The target is a CRM domain-containing protein from Verrucomicrobiota, possibly just one domain of it. The site combines helical surfaces, rich in charged side chains, with neighboring loops. Our binder is an antibody Fv.

Target sequence: MSDGLNAKLPGPLLRRLKSMGQLLPPTLMIGKQGLSPEFMRSLDAELEGRELVKIKFTAFKAEKKELVKKLALDSSSHLVMRVGNVAVLYRQNSDAAKRRISG

Starting binder: VH: DVQLQESGPSLVKPSQTLSLTCSVTGDKINFDARSWIRKFPGNRLEYMGYVDYGGKASYNPSLKSRISITRDTSKNQYYLDLNSVTTEDTATYYCANTMLAYWGQGTLVTVSA VL: DIVLTQSPATLSVTPGNSVSLSCRASQSVGRQLHWYQQKSHESPRLLIKYSSFRQSGIPSRFRGRGRGTRFRLSINSVETEDFGMYFCQQGNNDPWTFGGGTKLEIK

Backbone model:
């Protein structure tokens, strides 16, 4: 269960997520349409299936710091890291049987 | 803090165009997709459409021939135009962000002769 | 269009008691189901997004669950400030649609 965006990730979990995130290929791209409803639907599906998702900015590179905050808030996920033009987001699946990442 | 404010006429005659403005503070409008929603008498809500980060609009098919959503990033405003209105377009109109987390106060528009 | 059917239409409750509001979708919306509260003369207020994720600032007595076609919003120990309309909204298919609402009123 997630109580929204105010909960902090435990330090050990965050370190593991950063390690895992470095190895991820991006599976979503933020292009000219930005954080559109369609993009947010895709992000939700990826988070639901994978819990840890890497996104690449192909547009809005100057705005990426602000947009990653919106991404995390709007998708009810945690920002794990942002390096260059990629960001890694984490959202634990609310169904324990579907969780892929254990603490 | 993000705030949205609708403005425009409260009374429009049938067959005219209903035109509303949403003014946004605390956020750049091109950092979010920008939506219009309306609530009819009787508590029925209808999602009307949005304009995306790049300025491209997408509309509810039920309104497609009559609706236009546009923006002006230099004024941090976006707009609703609804053509050929009838009394059935009487509703409270709201602007909101992509995830419908931030809503304006709403503006009642009455369509009456 | 995906039809969202909310039940009951009206729910009368004494403050302190708990309630559960239902939203049924005409076809699966996955977890793309969001809940809003609207009090008289106010704008809708997002409570829960993606079925179960509470929006920042929303009290923990509000809880959502469900996926697919069946969703519930629970309010534990209803407070007087909770009375008003509650709407569900699906974001899975265009156009996005809302339910008809449940009115939560004082018993």
């Amino acid at each position: 269960m997630s109580d929204g965006l105010n909960a902090k990730l435990p330090g050990p979990l965050l370190r593991r997520l950063k390690s895992m995130g470095q190895l991820l290929p991006p599976t979503l791209m933020i292009g000219k349409q930005g954080l559109s409803p369609e993009f947010m639907r895709s992000l939700d599906a990826e988070l639901e299936g994978r819990e840890l998702v890497k996104i690449k900015f192909t547009a809005f590179k100057a705005e990426k710091k602000e947009l990653v905050k919106k991404l995390a808030l709007d998708s009810s996920s945690h920002l794990v890291m942002r390096v260059g033009n990629v960001a890694v987001l984490y959202r634990q699946n609310s169904d324990a049987a579907k969780r892929r990442i254990s603490g | 803090d993000v705030q949205l404010q609708e403005s425009g006429p409260s009374l429009v005659k049938p067959s005219q165009t209903l035109s509303l403005t949403c003014s946004v503070t605390g956020d750049k409008i091109n950092f979010d997709a920008r939506s219009w929603i309306r609530k009819f008498p009787g508590n029925r809500l209808e999602y009307m459409g949005y304009v995306d980060y790049g300025g491209k609009a997408s509309y509810n098919p039920s309104l497609k021939s009559r609706i236009s959503i546009t923006r002006d990033t230099s004024k941090n405003q976006y707009y609703l135009d609804l053509n050929s209105v009838t009394t059935e377009d009487t509703a409270t109109y709201y602007c909101a962000n992509t995830m419908l987390a931030y809503w304006g106060q709403g503006t009642l528009v009455t369509v009456s002769a | 269009d995906i039809v969202l059917t909310q039940s009951p239409a009206t729910l009368s409750v004494t403050p302190g008691n708990s309630v559960s509001l239902s939203c049924r979708a005409s076809q699966s919306v996955g977890r793309q189901l969001h809940w809003y509260q609207q009090k008289s003369h106010e704008s809708p207020r997002l409570l829960i997004k993606y079925s179960s994720f509470r929006q920042s600032g929303i009290p923990s007595r509000f809880r959502g669950r469900g996926r697919g076609t069946r969703f519930r919003l629970s309010i534990n120990s209803v407070e007087t400030e909770d009375f008003g309309m509650y709407f569900c909204q699906q974001g899975n298919n265009d156009p996005w649609t809302f339910g008809g609402g449940t009115k939560l009123e004082i018993k």

H: and L: mark the binder's heavy and light chains, and unprefixed residues belong to the target. Numbering is sequential along each chain. Every structure and binding effect here is computed, not measured. Each variant is built on and compared with the baseline, the best design so far.

## Variant 1: An aromatic and an arginine

Problem: H:Tyr50 rests against Pro37, while L:Arg31 forms a salt bridge with Glu48 and a hydrogen bond with Ser94. True or false: H:Tyr50→Lys/L:Arg31→Leu would favor binding.

Solution: False; it is predicted to disfavor binding strongly, and no reliable pose emerges. Lysine lacks a flat face for proline, and leucine cannot pair with glutamate. Either loss could be responsible.

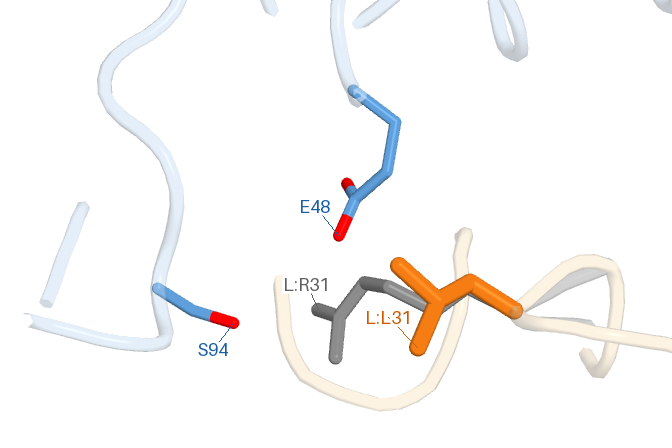
L:Arg31→Leu near Glu48 and Ser94, overlaid on the baseline pose, with the old side chain gray, the new one orange and target residues blue. Only one of the repeated predictions is pictured each time, with dashes for its possible hydrogen bonds; the text goes by what most predictions agree on, which may be fewer bonds.

## Variant 2: Two light-chain hydrogen bonds

Problem: L:Gln32 hydrogen-bonds to Asp44, and L:Lys49 to the backbone of Leu73. Would L:Gln32→Trp/L:Lys49→Ser hurt the binder's grip?

Solution: Yes, predicted binding weakens greatly, and the binder's placement becomes uncertain. Tryptophan may be too bulky, or serine too short to reach the target.

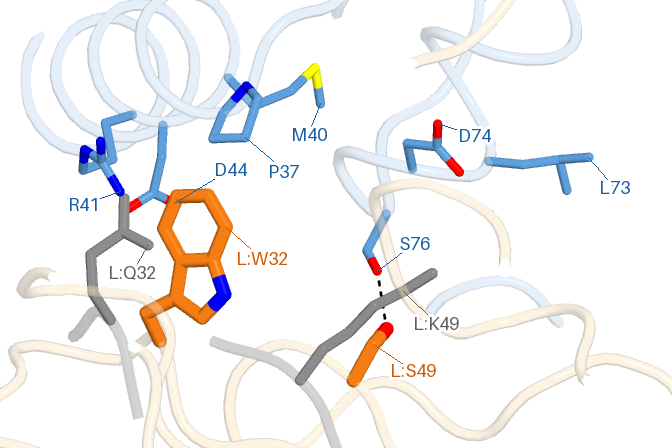
L:Gln32→Trp/L:Lys49→Ser with Arg41, Asp44, Leu73 and Asp74.

## Variant 3: The second loop of each chain

Problem: H:Tyr53 lies against Gln33, Gly34, Leu35, Phe60 and Leu67, while L:Ser56 grazes Asn6. Where does H:Tyr53→Ile/L:Ser56→Asn stand relative to the baseline?

Solution: Far behind in predicted binding, with no trustworthy pose. The tyrosine is the likelier cause, since branched isoleucine would struggle to cover the same surface, but neither change is tried alone.

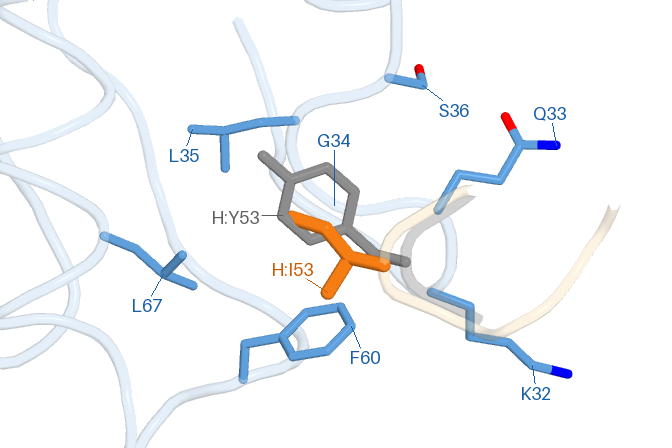
H:Tyr53→Ile with Gln33, Gly34, Leu35, Phe60 and Leu67.

## Variant 4: Near Gln33 and Arg41

Problem: H:Asp52 only brushes Gln33, and the backbone of L:Gly91 hydrogen-bonds to Arg41. Is H:Asp52→Ser/L:Gly91→Ala harmful or helpful to the complex?

Solution: Helpful, by prediction, and both changes enter the baseline. H:Ser52 sits against Gln33 and hydrogen-bonds to it, while L:Ala91 keeps the Arg41 bond. The backbones of H:Phe31 and H:Ala33 now bond with that of Leu35, although H:Asp27 loses its salt bridge to Lys70 and H:Tyr53 loses some packing. A small, neutral serine may let the target loop settle closer, but the credit could be shared.

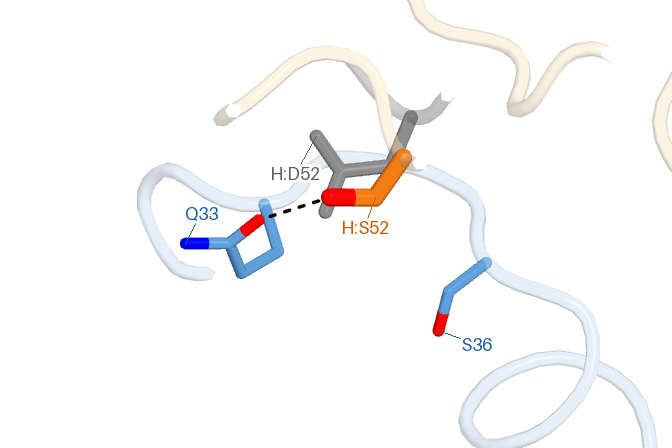
H:Asp52→Ser with Gln33 and Ser36.

## Variant 5: A lysine in CDR-H2

Problem: H:Lys56 leans on Gln33 and makes a backbone hydrogen bond with it. Predict the consequence of H:Lys56→Ser for target engagement.

Solution: Probably weaker engagement. Serine hydrogen-bonds to Gln33 but no longer packs against it, and both recently gained Leu35 backbone bonds vanish. In this baseline, lysine's long chain may help steady the loop.

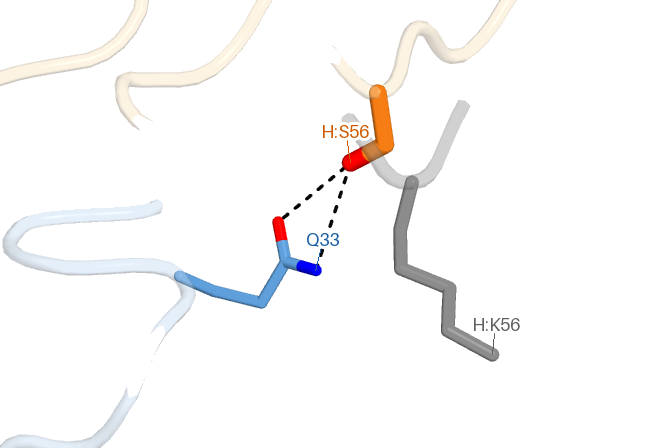
H:Lys56→Ser beside Gln33.

## Variant 6: Facing Pro37

Problem: H:Tyr50 rests on Pro37. Statement: H:Tyr50→Gln would impair recognition of the target. True?

Solution: True, predicted recognition suffers badly. Glutamine still touches Pro37, but H:Ala33 loses its Leu35 bond and H:Phe31 leaves Phe60. Aromatic faces stack well on proline rings, and a flexible amide is probably a poor substitute.

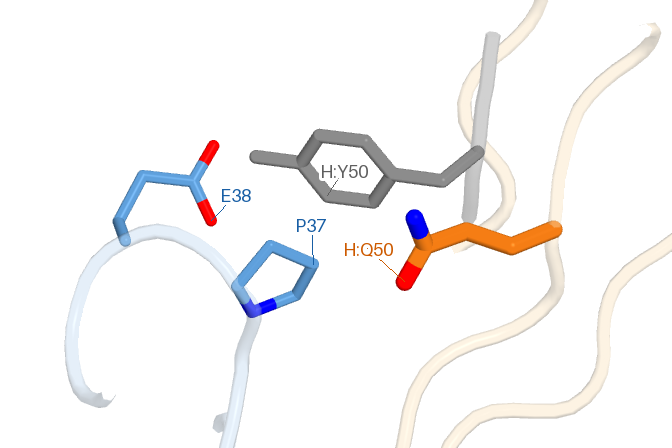
H:Tyr50→Gln with Pro37 and Glu38.

## Variant 7: Along CDR-L2

Problem: L:Phe53 contacts Leu5, Ser76 and Arg91, L:Arg54 forms a salt bridge with Asp3, and L:Ser56 has no lasting contact. True or false: L:Phe53→Tyr/L:Arg54→Lys/L:Ser56→Ile would favor binding.

Solution: False; predicted binding falls. L:Tyr53 adds hydrogen bonds to Glu48 and the Ser94 backbone, and L:Ile56 reaches Leu5. But L:Lys54 loses Asp3, and the heavy chain drops backbone bonds to Gln33 and Leu35. Those losses may outweigh the gains.

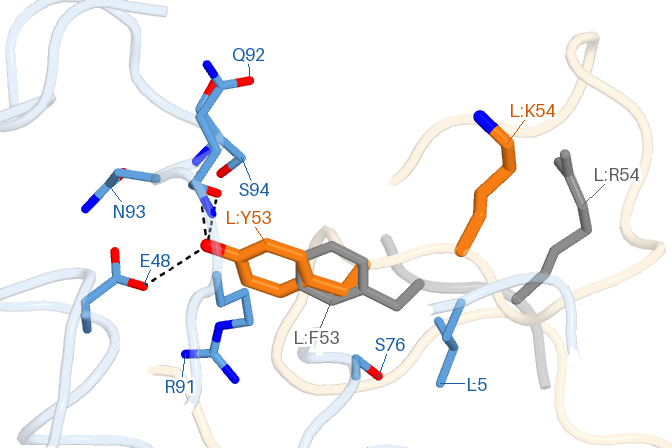
L:Phe53→Tyr/L:Arg54→Lys with Leu5, Glu48, Ser76, Arg91 and Ser94.

## Variant 8: Two rings and an acid

Problem: H:Phe31 bonds backbone to backbone with Leu35 and nestles among Leu35, Phe60, Glu63 and Leu67. H:Asp32 pairs with Lys70, close to the like-charged Asp74, and L:Phe53 covers Leu5, Ser76 and Arg91. Would H:Phe31→Trp/H:Asp32→Gly/L:Phe53→Ala hurt the grip?

Solution: Yes, severely in the prediction, which yields no dependable pose. The variant enlarges one ring, deletes another and removes a salt bridge, so the cause is unresolved.

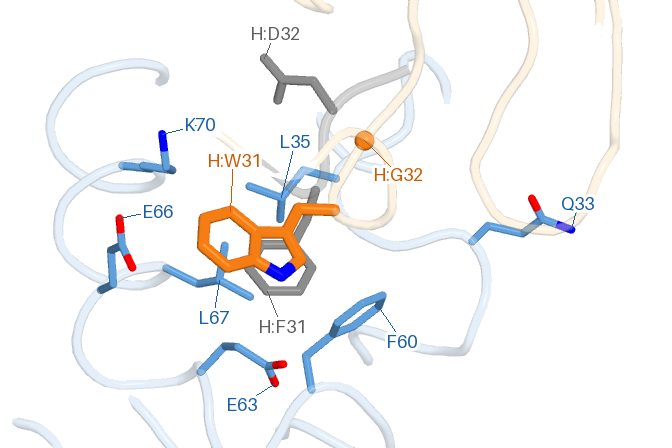
H:Phe31→Trp/H:Asp32→Gly with Leu35, Phe60, Glu63, Leu67 and Lys70.

## Variant 9: Three heavy-chain loops

Problem: H:Phe31 occupies the patch by Leu35 and Phe60, and H:Ser52 bonds to Gln33. H:Thr98 bonds to the Leu35 backbone and touches Ser36 and Pro37. Where does H:Phe31→Pro/H:Ser52→Phe/H:Thr98→Gly stand?

Solution: Far behind the baseline in predicted binding. H:Pro31 keeps the backbone bond but covers less surface, H:Phe52 touches Gln33 without a hydrogen bond, and H:Gly98 makes no stable contact. Other backbone bonds to Gln33 and Leu35 also break, suggesting a looser hold on this loop.

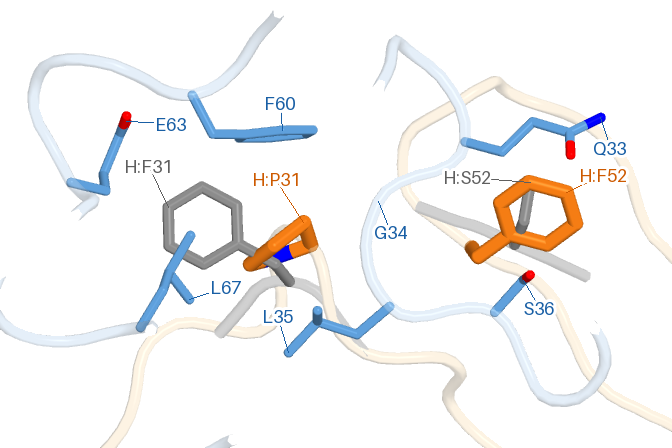
H:Phe31→Pro/H:Ser52→Phe with Gln33, Leu35, Phe60 and Leu67.

## Variant 10: A hydroxyl and two charges

Problem: H:Phe31 packs against Leu35, Phe60, Glu63 and Leu67, while L:Ser52 and L:Asn92 only skim Ser2 and Arg41, respectively. Is H:Phe31→Tyr/L:Ser52→Arg/L:Asn92→Lys harmful or helpful?

Solution: Helpful to predicted binding, so all three carry forward. H:Tyr31 keeps most of the packing and adds a hydrogen bond to Glu63. L:Arg52 reaches Ser94 and bonds to the Gln92 backbone, despite the positive Arg91 nearby. L:Lys92 makes a backbone bond with Arg41. Tyrosine seems suited to a greasy patch with an acidic rim, though any of the three could drive the gain.

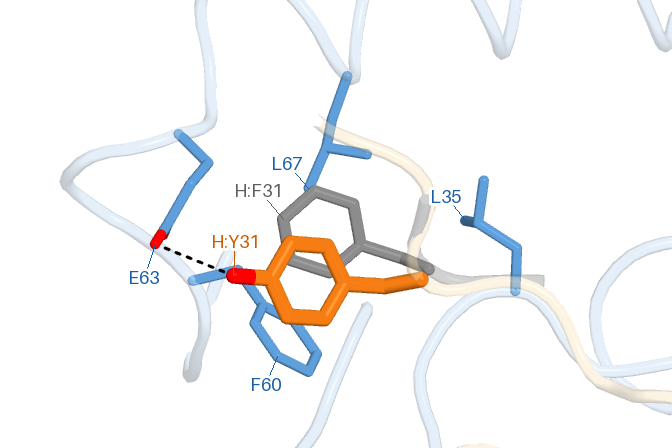
H:Phe31→Tyr with Leu35, Phe60, Glu63 and Leu67.

## Variant 11: H:Lys56 in a new setting

Problem: In the updated baseline, H:Lys56 still has its packing and backbone bond with Gln33. Predict the consequence of H:Lys56→Ser now.

Solution: Probably no change in engagement, and the baseline stays. This time serine keeps both contacts, the Leu35 bonds survive, and L:Arg52 gains a salt bridge to Glu48. The lysine's value appears to depend on the rest of the binder.

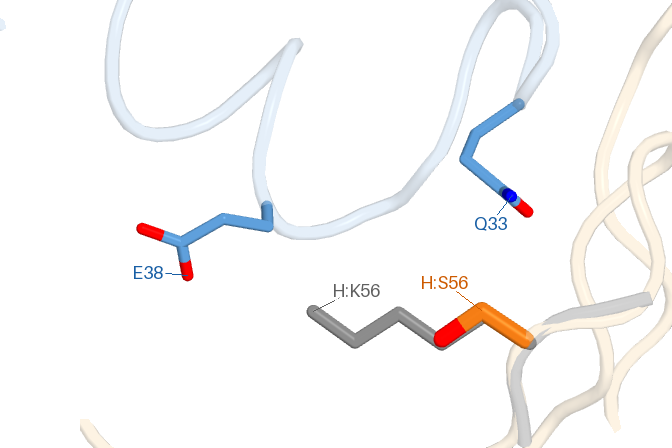
H:Lys56→Ser with Gln33 and Glu38.

## Variant 12: Side-chain size and reach

Problem: H:Asp32 pairs with Lys70 near Asp74, and L:Phe53 lies on Ser76 and Arg91. Statement: H:Asp32→Glu/L:Phe53→Val would impair recognition. True?

Solution: True, modelled recognition declines. H:Glu32 keeps the salt bridge and avoids Asp74, but L:Val53 trades both its partners for Leu5, and H:Tyr31 loses the Glu63 bond. Valine probably cannot replace a ring lying against arginine, although the glutamate may contribute too.

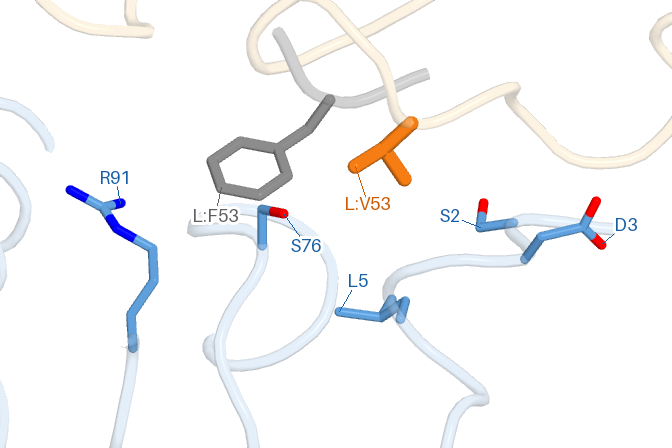
L:Phe53→Val with Leu5, Ser76 and Arg91.

## Variant 13: Opposite Asp44

Problem: L:Gln32 both touches and hydrogen-bonds to Asp44. True or false: L:Gln32→Leu would favor binding.

Solution: True, according to the prediction, and leucine joins the baseline. It keeps the packing without the hydrogen bond. L:Tyr50 gains a bond to the Asp74 backbone, while H:Ala33 loses its bond to Leu35. The contacts don't clearly explain the gain. Perhaps leucine fits as snugly and sheds water more cheaply than an amide.

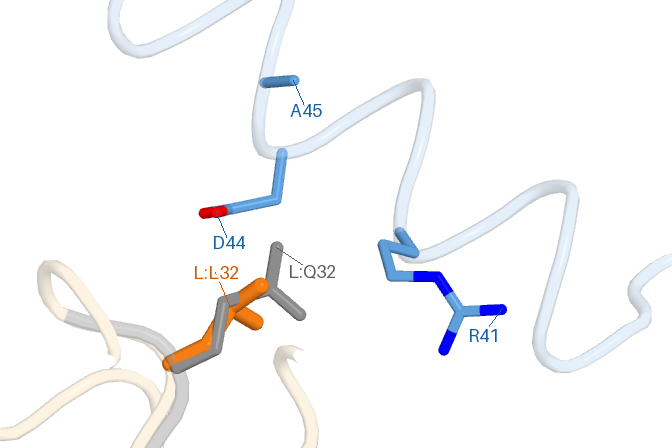
L:Gln32→Leu with Arg41, Asp44 and Ala45.

## Variant 14: Two glancing contacts

Problem: In the current model, H:Asn30 hardly meets Lys70, and L:Lys92 only grazes Arg41. Would H:Asn30→Arg/L:Lys92→Gln hurt the grip?

Solution: Yes, it is expected to weaken binding sharply. H:Arg30 forms a salt bridge with Glu63, and L:Gln92 remains peripheral. Meanwhile H:Tyr31 loses its own Glu63 bond, and H:Gly55 and H:Lys56 lose theirs to Gln33. The arginine may compete with the tyrosine and shift the heavy chain.

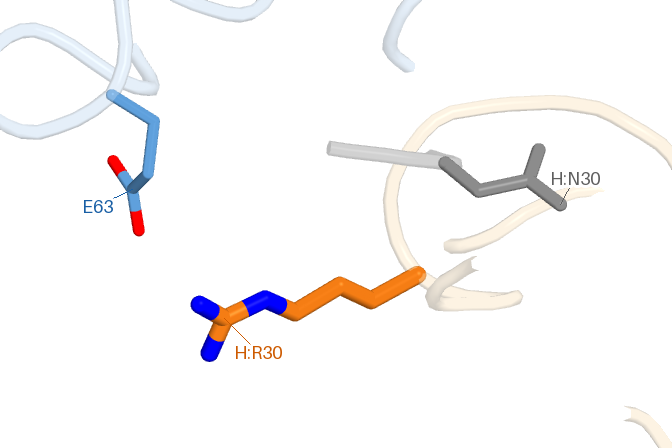
H:Asn30→Arg beside Glu63, with the baseline binder overlaid on the variant's pose.

## Variant 15: Larger side chains on the heavy chain

Problem: H:Asp32 bridges to Lys70 beside Asp74, and H:Tyr50 rests on Pro37. Where does H:Asp32→Tyr/H:Tyr50→Trp stand?

Solution: About level in predicted binding, so the baseline is kept. H:Tyr32 gives up the salt bridge but contacts Leu35 and Lys70 and hydrogen-bonds to Asp74. H:Trp50 spreads across Ser36, Pro37 and Glu38, consistent with a preference for rings here. Lost bonds to Glu63 and Gln33 may offset these gains.

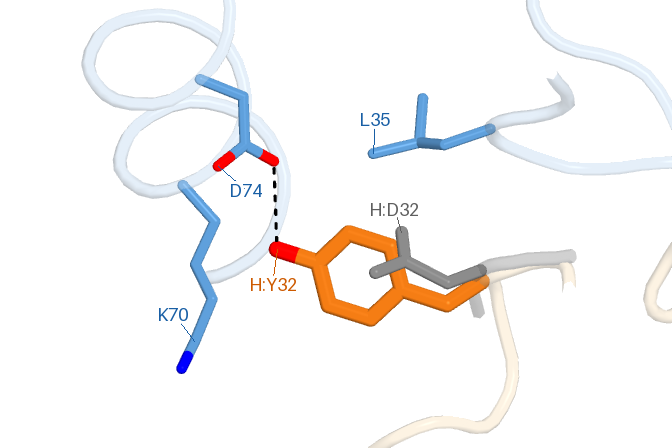
H:Asp32→Tyr with Leu35, Lys70 and Asp74.

## Variant 16: A glycine out, a glycine in

Problem: H:Gly55 makes a backbone hydrogen bond with Gln33, and L:Phe53 covers Ser76 and Arg91. Is H:Gly55→Tyr/L:Phe53→Gly harmful or helpful?

Solution: Very harmful to the predicted complex. Neither new residue holds a contact, and H:Ser52 and H:Tyr53 each lose an interaction with Gln33. Tyrosine may distort a turn that needs glycine, while the light chain loses a ring's worth of packing.

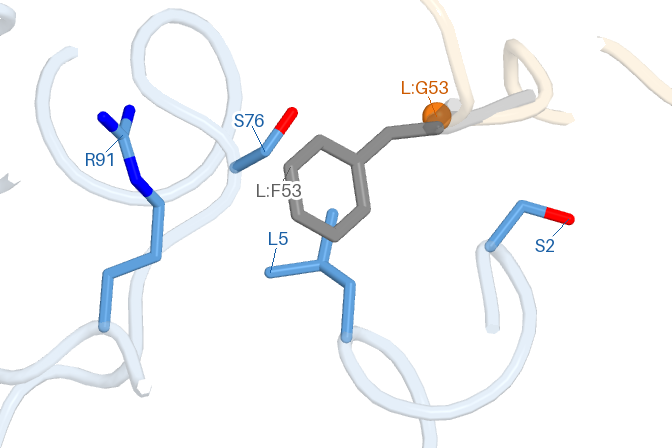
H:Gly55→Tyr's partner change, L:Phe53→Gly, with Leu5, Ser76 and Arg91.

## What this target wants

The best design is variant 13, predicted to bind far better than the start. It carries H:Phe31→Tyr/H:Asp52→Ser and L:Gln32→Leu/L:Ser52→Arg/L:Gly91→Ala/L:Asn92→Lys.

Final binder: VH: DVQLQESGPSLVKPSQTLSLTCSVTGDKINYDARSWIRKFPGNRLEYMGYVSYGGKASYNPSLKSRISITRDTSKNQYYLDLNSVTTEDTATYYCANTMLAYWGQGTLVTVSA VL: DIVLTQSPATLSVTPGNSVSLSCRASQSVGRLLHWYQQKSHESPRLLIKYSRFRQSGIPSRFRGRGRGTRFRLSINSVETEDFGMYFCQQAKNDPWTFGGGTKLEIK

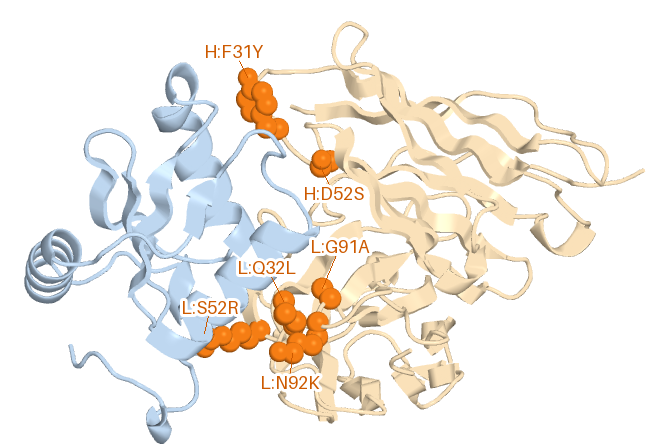
The final complex, with the target pale blue, the binder pale orange and side chains that differ from the start as orange spheres.

The predictions favor a close hold on the loop from Gln33 to Ser36. The best design achieves it with small residues at H:52 and H:55, threonine at H:98, and backbone bonds from H:Tyr31, H:Tyr53, H:Gly55 and H:Lys56.

They also favor rings: tyrosine at H:31 between Phe60 and Glu63, an aromatic at H:50 on Pro37, H:Tyr53 by Phe60 and L:Phe53 against Arg91. Opposite Asp44, leucine at L:32 beats glutamine. Salt bridges from H:Asp32 to Lys70, L:Arg54 to Asp3 and L:Asp94 to Arg41 complete the modelled interface, though the first may be replaceable. Most changes come in groups, so the evidence is firmest at H:50 and L:32.

The predictions argue against stripping away those rings, crowding CDR-H2, or adding a salt bridge or hydrogen bond at the expense of the hold on Gln33 and Leu35.